Scientist: The target is a YdcF family protein from Chitinophaga solisilvae: MKGIILCLGAPNDDAGNLSRQALDRLQTVAAIYRSNPDLQIACTGGKGIHFNNTALPHYIYAHRYLLQQEIPAAAFTFTVDSANTAEDFRLSAPHIHTLQPEVLIVLTSDFHIPRARLLHNKYTGYPRTLFWPAPSGISAEEMAQLLAHEQRAIAAIEKS

The starting minibinder is: MDYYEELTEKEKKAIQKFLEKVKKLKKLTIIEKLRLALDDFPDDYSEYFYTGMIQVIEKEMKK

Co-folded model of the target and the binder:
């Protein structure tokens, strides 16, 4: 297997509409796939309070978007019903270690990369892993708030 | 966030030299470039070295 893009889930609203964060990530996935159609795509994200309160897992909405972008269903490999980033990596680990991709691309929002890296190392630990920072289309004020949250979350991980 | 800009000048130069080298060799897919990068660079570079390289590659994907 040449490579897997592991696209970390982001929130959707109660109608199943993808958030800006989710769209920014998935738009980057689609761009990568178009120039590398031998890659496989794994979308994470099930249900969770403040993440996805709908009847369907988040990865269903992500798959629908990618299909609308003309990514073939054959490009999808696995999904995980994760409620948070730690579960993204813990539940993905057996799939990744079984599939043995020559490269694993962990794709998430640019501000989220440091926490994704720590949680991947803790729960997946796949040696041929790269972290792809999807550009975020948000204001400087919103970015500052997200970075402050990320700092606190990273500190909590490092204490545990 | 701009991971590339936070790299050292040594790291930035290494990325540019690597990308120029692979451009001269053959038209490579993104995955082929990343596989070569994983094989070619020592463990001494910062933890965001590859993420910075990806940002340079990503800017080139925008046309």
């Amino acid at each position: 297997m040449k490579g897997i893009i592991l696209c970390l889930g982001a929130p959707n609203d109660d109608a199943g509409n993808l958030s800006r964060q989710a769209l920014d990530r998935l738009q980057t996935v689609a761009a990568i796939y178009r120039s590398n159609p031998d890659l496989q795509i794994a979308c994470t994200g099930g249900k969770g309070i403040h993440f996805n309160n709908t009847a369907l897992p988040h990865y269903i909405y992500a798959h629908r978007y990618l299909l609308q972008q003309e990514i073939p269903a054959a490009a999808f490999t696995f999904t995980v019903d994760s409620a948070n980033t730690a579960e993204d990596f813990r539940l993905s680990a057996p799939h990744i270690h079984t599939l043995q991709p020559e490269v694993l691309i962990v794709l998430t929002s640019d501000f989220h990369i440091p926490r994704a890296r720590l949680l991947h190392n803790k729960y997946t630990g796949y040696p041929r892993t790269l972290f792809w920072p999807a550009p975020s289309g948000i204001s400087a004020e919103e970015m500052a708030q997200l970075l402050a949250h990320e700092q606190r979350a990273i500190a909590a991980i490092e204490k545990s | 966030m701009d991971y590339y800009e936070e790299l050292t000048e040594k790291e930035k130069k290494a990325i540019q030299k690597f990308l120029e080298k692979v451009k001269k060799l053959k038209k490579l897919t993104i995955i082929e470039k990343l596989r070569l990068a994983l094989d070619d660079f020592p463990d001494d570079y910062s933890e965001y070295f590859y993420t910075g390289m990806i940002q340079v590659i990503e800017k080139e994907m925008k046309k």

All structures and outcomes here are computed predictions, plausible but not verified by measurement.

Say we put Thr51→Ile into the binder. Gain, loss, or no real change in binding?

Colleague: No real change is predicted, so the starting design remains the current lead. Thr51, in the binder's third helix, hydrogen-bonds to the backbone of target Phe131 and touches Pro133. Isoleucine lacks the hydroxyl but rests against both residues, which may offset losing the bond. Binder Tyr48 also leaves target Ile113 and Pro114.

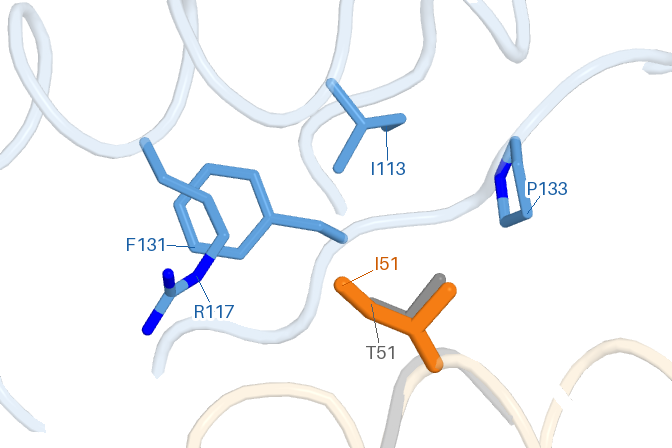
Thr51→Ile near target Ile113, Arg117, Phe131 and Pro133, with the old side chain gray, the new one orange and target residues blue. Here and below, any dashes link polar atoms that lie close in one sampled model; a bond that most other predictions lack is treated as absent in the text.

Scientist: Does Thr51→Ile/Glu58→Leu improve complementarity at the interface?

Colleague: No, predicted binding worsens sharply. Leu58, further along the third helix, meets target Trp132 as glutamate did, and Ile51 now reaches target Ile113. But binder Tyr3 loses Ile113 and Pro133, and binder Leu38 loses Val103. Since Ile51 alone is tolerated, suspicion falls on Leu58 or the pairing.

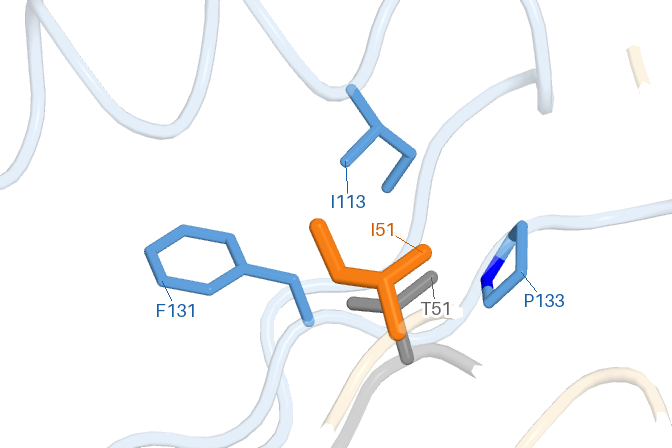
Thr51→Ile with target Ile113, Phe131 and Pro133.

Scientist: Is the Thr29→Tyr candidate worth pursuing?

Colleague: No, it is expected to bind far worse. Either side chain at this loop position only grazes target Asn36, so local contacts don't explain it. Further away, despite some new packing, binder Met1 and Tyr3 both lose their hydrogen bonds to target Asp110.

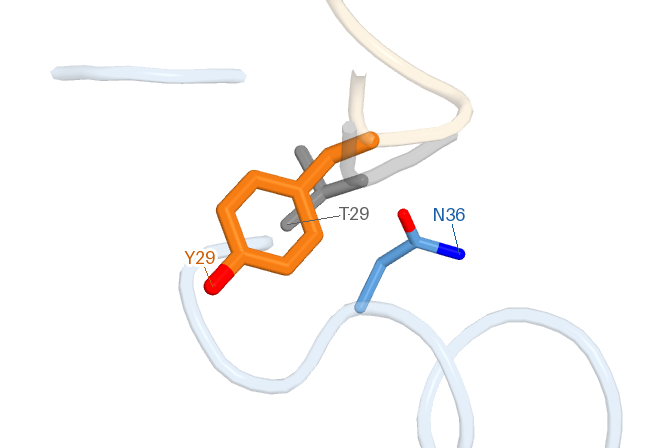
Thr29→Tyr beside target Asn36.

Scientist: Does Tyr3→Leu weaken or strengthen binding?

Colleague: It weakens predicted binding greatly, leaving no reliable bound arrangement. Tyr3, in the binder's opening loop, hydrogen-bonds to the backbone of target Asp110 and lies against Ile113 and Pro133. Leucine is hydrophobic too, but probably cannot replace a long ring with a hydroxyl at its tip.

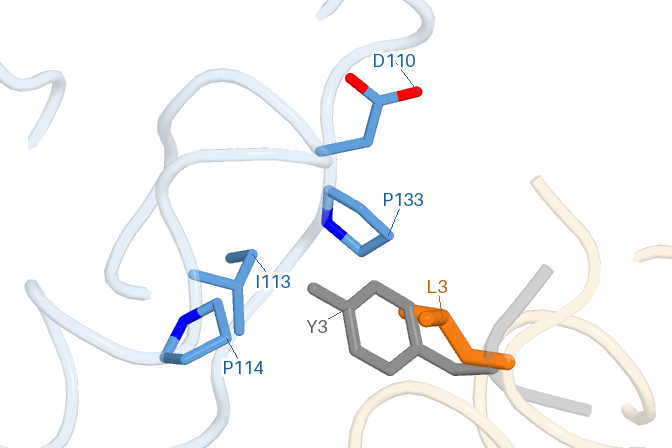
Tyr3→Leu with target Asp110, Ile113, Pro114 and Pro133.

Scientist: Tyr3→Arg/Leu38→Pro: good idea or bad idea for binding?

Colleague: Bad idea; predicted affinity plunges, and the binder's placement becomes uncertain. Arginine removes the ring at position 3. Leu38, in the second helix, normally nestles against target Val103, Arg128 and Leu130, and proline tends to disrupt helices. Either change could be responsible.

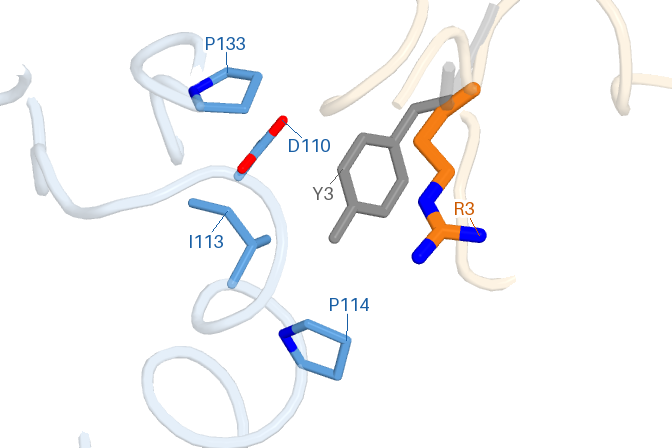
Tyr3→Arg, laid onto the earlier design's pose, with target Asp110, Ile113, Pro114 and Pro133.

Scientist: Suppose we make Ile54→Tyr. Gain, loss, or no real change?

Colleague: A large predicted loss. Ile54, in the third helix, sits against target Trp132. Tyrosine still touches it, but the binder shifts, and its Met1 loses the hydrogen bond to target Asp110 and contact with Phe111 and Leu147. The ring may be too bulky for the original fit.

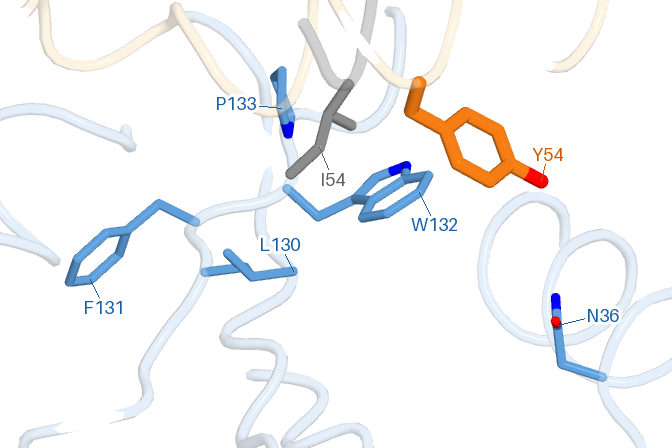
Ile54→Tyr amid target Asn36, Leu130, Phe131, Trp132 and Pro133.

Scientist: Does Leu38→Thr/Glu58→Ile make a better fit with the target?

Colleague: No, modelled binding worsens. Ile58 keeps contact with target Trp132, but the shorter Thr38 has no lasting hold on Val103, Arg128 or Leu130. Binder Asp39 also loses its salt bridge to Arg128, although binder Tyr48 gains contact with Arg117. The lost contacts center on position 38, but the two changes aren't separated here.

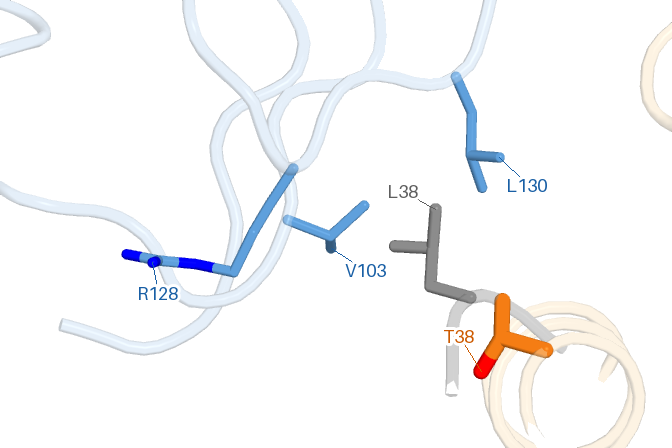
Leu38→Thr with target Val103, Arg128 and Leu130.

Scientist: Is Leu38→Glu worth pursuing for binding?

Colleague: No, it is predicted to bind much worse, with no dependable docking position. Glutamate might seem a natural partner for target Arg128, but leucine also covers Val103 and Leu130. Pressing a charge against those hydrophobic side chains is probably costly.

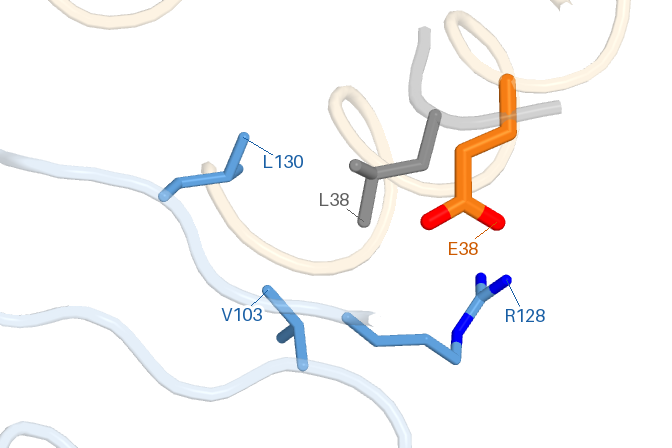
Leu38→Glu, laid onto the earlier design's pose, with target Val103, Arg128 and Leu130.

Scientist: Would Met1→Lys/Leu38→Gln strengthen binding or weaken it?

Colleague: Weaken it severely, by prediction, and the complex is poorly defined. Binder Met1 normally lies against target Asp110, Phe111 and Leu147, its backbone bonding to Asp110. Lysine brings charge there, while glutamine makes position 38 polar. Both sites plausibly prefer hydrophobic residues, but the blame can't be divided.

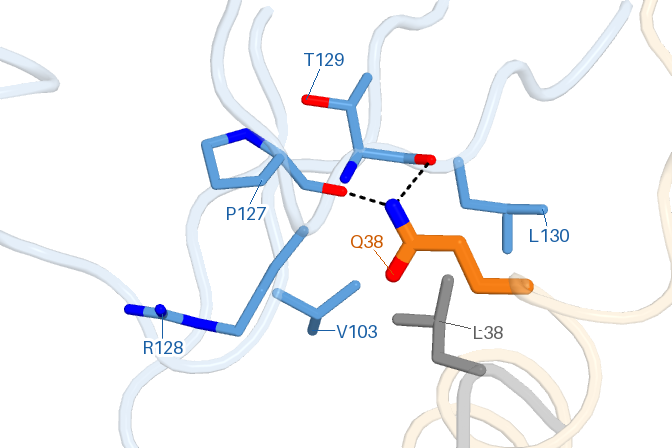
Leu38→Gln with target Val103, Pro127, Arg128, Thr129 and Leu130.

Scientist: What about Ile31→Leu: good idea or bad?

Colleague: Good idea; predicted affinity rises, and this becomes the current lead. Ile31, in the second helix, touches target Asn36 and Leu39. Leucine keeps the backbone hydrogen bond to Asn36 and the Leu39 contact, while reaching the target's Met1, Gly3 and Val103. Branching further from the backbone seems to let it fill this hydrophobic patch better. Binder Leu34 also picks up target Ile105, and binder Tyr48 picks up Arg117.

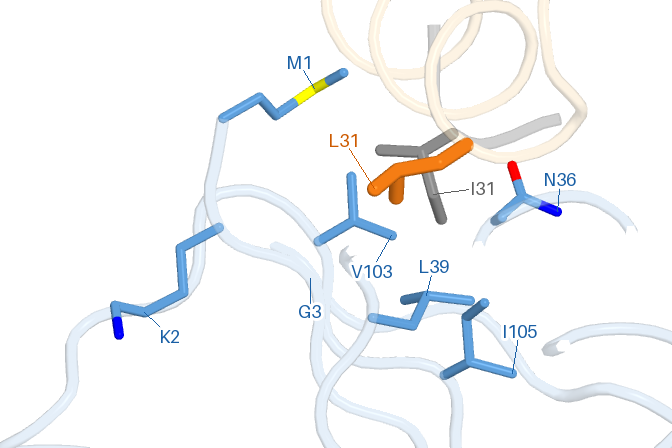
Ile31→Leu with target Met1, Lys2, Gly3, Asn36, Leu39, Val103 and Ile105.

Scientist: Say we add Glu32→Asp to that lead. Gain, loss, or no real change?

Colleague: No real change is expected, so Glu32 stays. This second-helix residue trades contact with the target's Met1 for a salt bridge to Lys2. Binder Leu31 also reaches Lys2, while binder Tyr48 loses Arg117. The exchanges may simply cancel out.

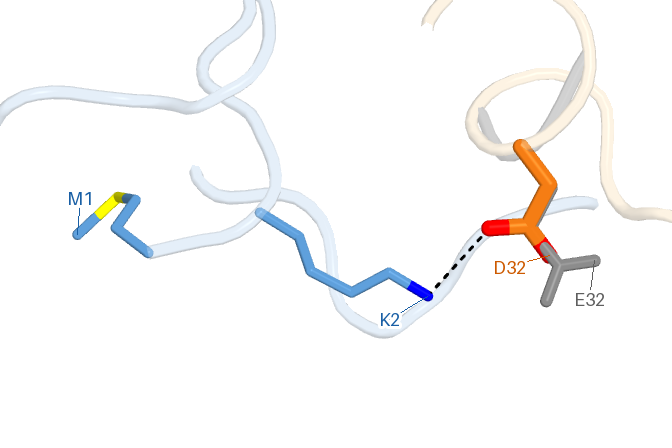
Glu32→Asp beside target Met1 and Lys2.

Scientist: Does Thr51→Asp improve complementarity?

Colleague: No, computed binding is far worse. Aspartate forms a salt bridge with target Arg117, but gives up threonine's bond to Phe131 and contact with Pro133. Binder Glu47 loses its own bridge to Arg117, and binder Tyr48 leaves Ile113. Given that isoleucine is tolerated, the trouble is probably a charge that displaces an existing pairing and sacrifices packing.

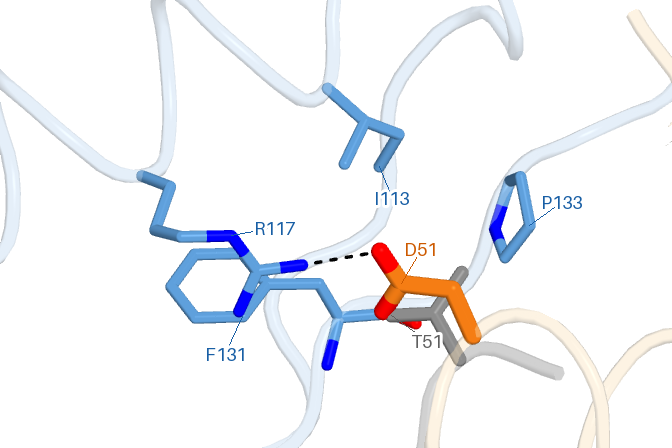
Thr51→Asp with target Ile113, Arg117, Phe131 and Pro133.

Scientist: Is the Leu38→Ile candidate one to pursue?

Colleague: No, it is predicted to bind worse. Isoleucine keeps target Leu130 but misses Val103 and Arg128. The salt bridge from binder Asp39 to Arg128 goes, as does the backbone bond from binder Leu31 to Asn36. These side chains are isomers, so shape apparently matters here as well as hydrophobicity.

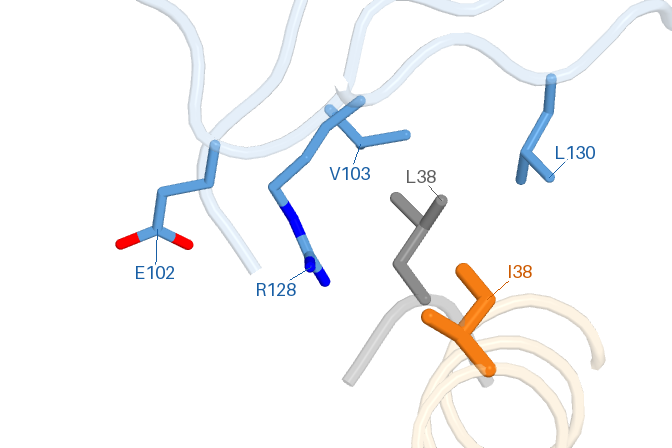
Leu38→Ile with target Glu102, Val103, Arg128 and Leu130.

Scientist: Does Tyr50→Leu weaken or strengthen binding?

Colleague: Neither; predicted binding is steady, and the lead keeps Tyr50. Both side chains reach target Leu130 from the third helix, suggesting that the ring and hydroxyl are dispensable. Binder Leu31 gains target Lys2 and binder Leu34 gains Trp132, without evident benefit.

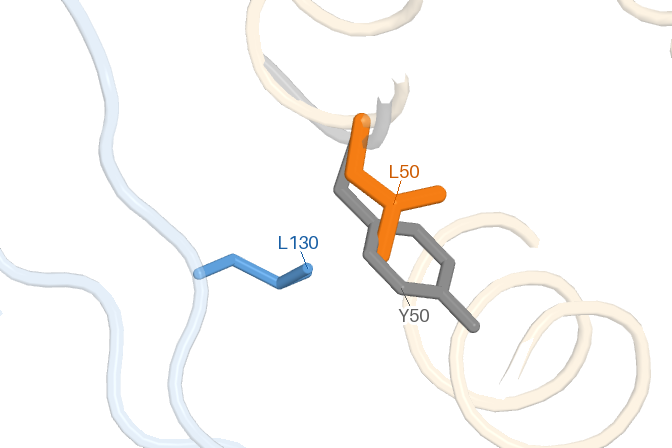
Tyr50→Leu beside target Leu130.

Scientist: Thr29→Lys/Glu47→Thr: good idea or bad idea?

Colleague: Bad idea; expected affinity falls steeply, and no convincing binding mode emerges. In the current lead, Thr29 hydrogen-bonds to target Asn36, while Glu47, in the loop before the third helix, holds target Arg117 through packing, a backbone hydrogen bond and a salt bridge. Threonine can't supply that charge, and lysine may be too long for position 29. Either could matter.

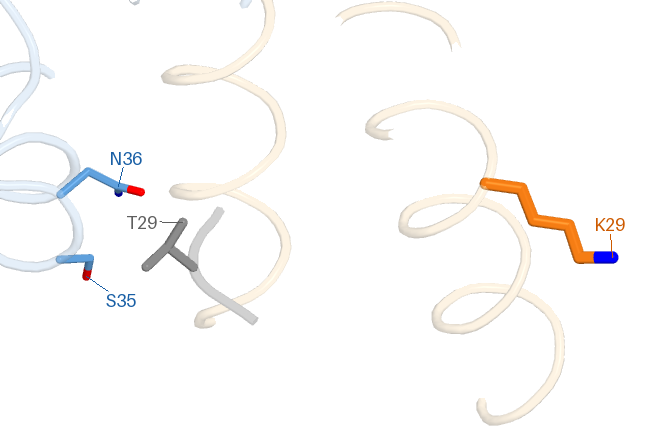
Thr29→Lys, laid onto the earlier design's pose, with target Ser35 and Asn36.

Scientist: Say we introduce Glu32→Leu/Leu34→Tyr. Gain, loss, or no real change?

Colleague: A heavy predicted loss, with the binder's position left in doubt. In the lead's second helix, Glu32 touches the target's Met1 and Leu34 fits against Ile105 and Leu130. Tyrosine might crowd that patch, but removing the charge at position 32 could contribute too.

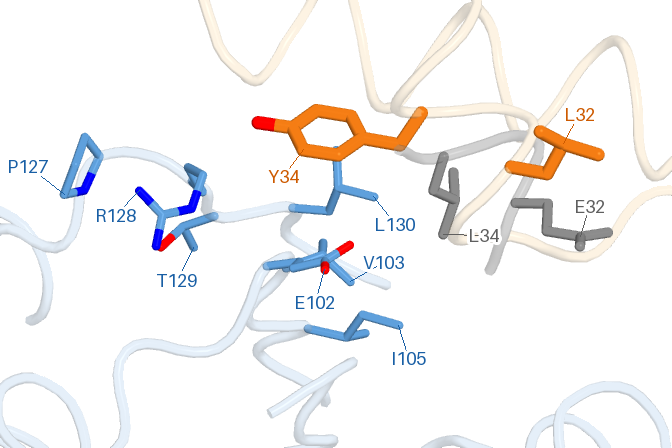
Glu32→Leu/Leu34→Tyr with target Glu102, Val103, Ile105, Pro127, Arg128, Thr129 and Leu130.

Scientist: Does Leu25→Asp/Glu58→His improve the fit at the interface?

Colleague: Yes, predicted binding improves, making this the current lead. Like Glu58 in the previous lead, histidine hydrogen-bonds to target Trp132 and touches it and Pro135, but it also reaches Thr28. Binder Leu34 and Met61 gain contact with Trp132 too. A polar ring plausibly suits this spot by combining packing with hydrogen bonding. Loop position 25 has no persistent target contact before or after, but could act indirectly, so histidine can't take sole credit.

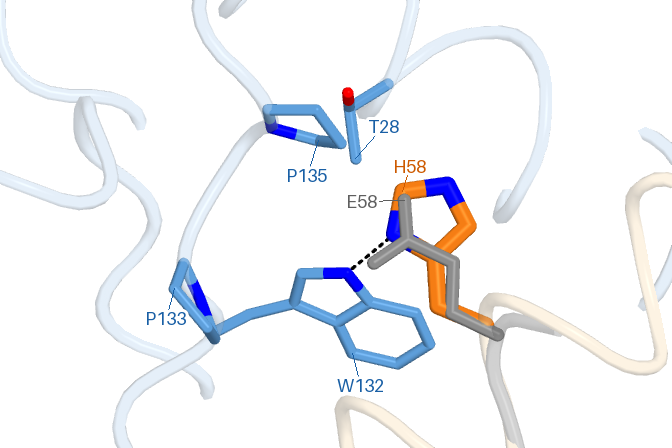
Glu58→His with target Thr28, Trp132, Pro133 and Pro135.

Scientist: Is Ile54→Gly worth pursuing on that lead?

Colleague: No, it is expected to bind far worse. Ile54 now rests on target Leu130 and Trp132, whereas glycine hardly brushes Trp132. Some contacts appear elsewhere, but binder Ile30 loses its backbone bond to Asn36, Leu31 loses target Gly3, and Arg35 loses target Val103. Glycine probably leaves a gap and loosens the helix. With tyrosine also faring badly, a medium-sized side chain seems to fit best.

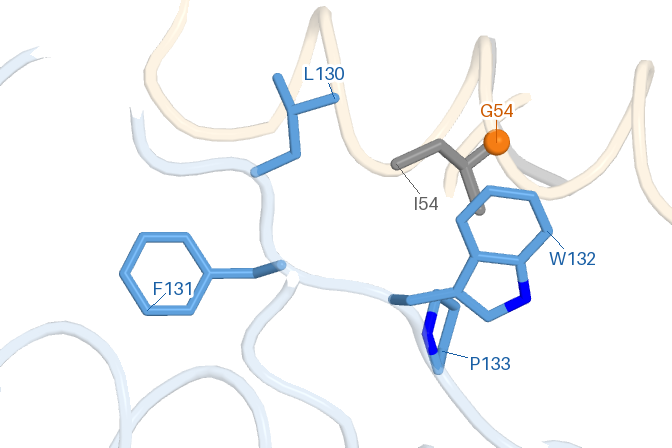
Ile54→Gly with target Leu130, Phe131, Trp132 and Pro133.

Scientist: Which design comes out best overall?

Colleague: The one carrying Leu25→Asp/Ile31→Leu/Glu58→His. It is predicted to bind far better than the starting design, with a confidently modelled interface.

Its sequence is: MDYYEELTEKEKKAIQKFLEKVKKDKKLTILEKLRLALDDFPDDYSEYFYTGMIQVIHKEMKK

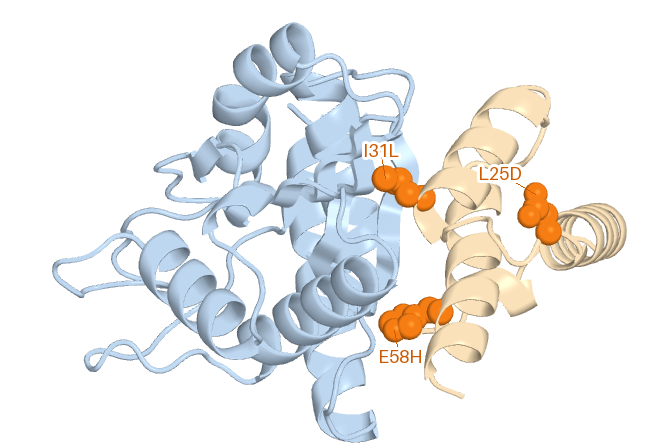
The whole final complex, with the target pale blue, the binder pale orange and the side chains that differ from the start as orange spheres.

Scientist: So what does this target want from a binder?

Colleague: The predictions favor well-fitted hydrophobic side chains over the target's strands, especially Val103, Ile105, Leu130 and Trp132. Binder Leu31, Leu34, Leu38 and Ile54 carry that contact, with leucine preferred over isoleucine at both 31 and 38. Around target Trp132, Met61 adds packing, and position 58 appears to suit a side chain that can both pack and hydrogen-bond, such as histidine.

They also favor keeping the surrounding anchors: binder Met1 and Tyr3 at target Asp110, Thr29 and the backbone of residues 30 and 31 at Asn36, and the acidic Asp39 and Glu47 opposite Arg128 and Arg117. There is some freedom elsewhere in the binder, since 32 accepts either acid, 50 tyrosine or leucine, and 51 threonine or isoleucine.

The predictions argue against negative charge at binder positions 38 and 51, even with a target arginine nearby, against tyrosine at 29 or 54, and against stripping away the ring at 3 or the side chain at 54.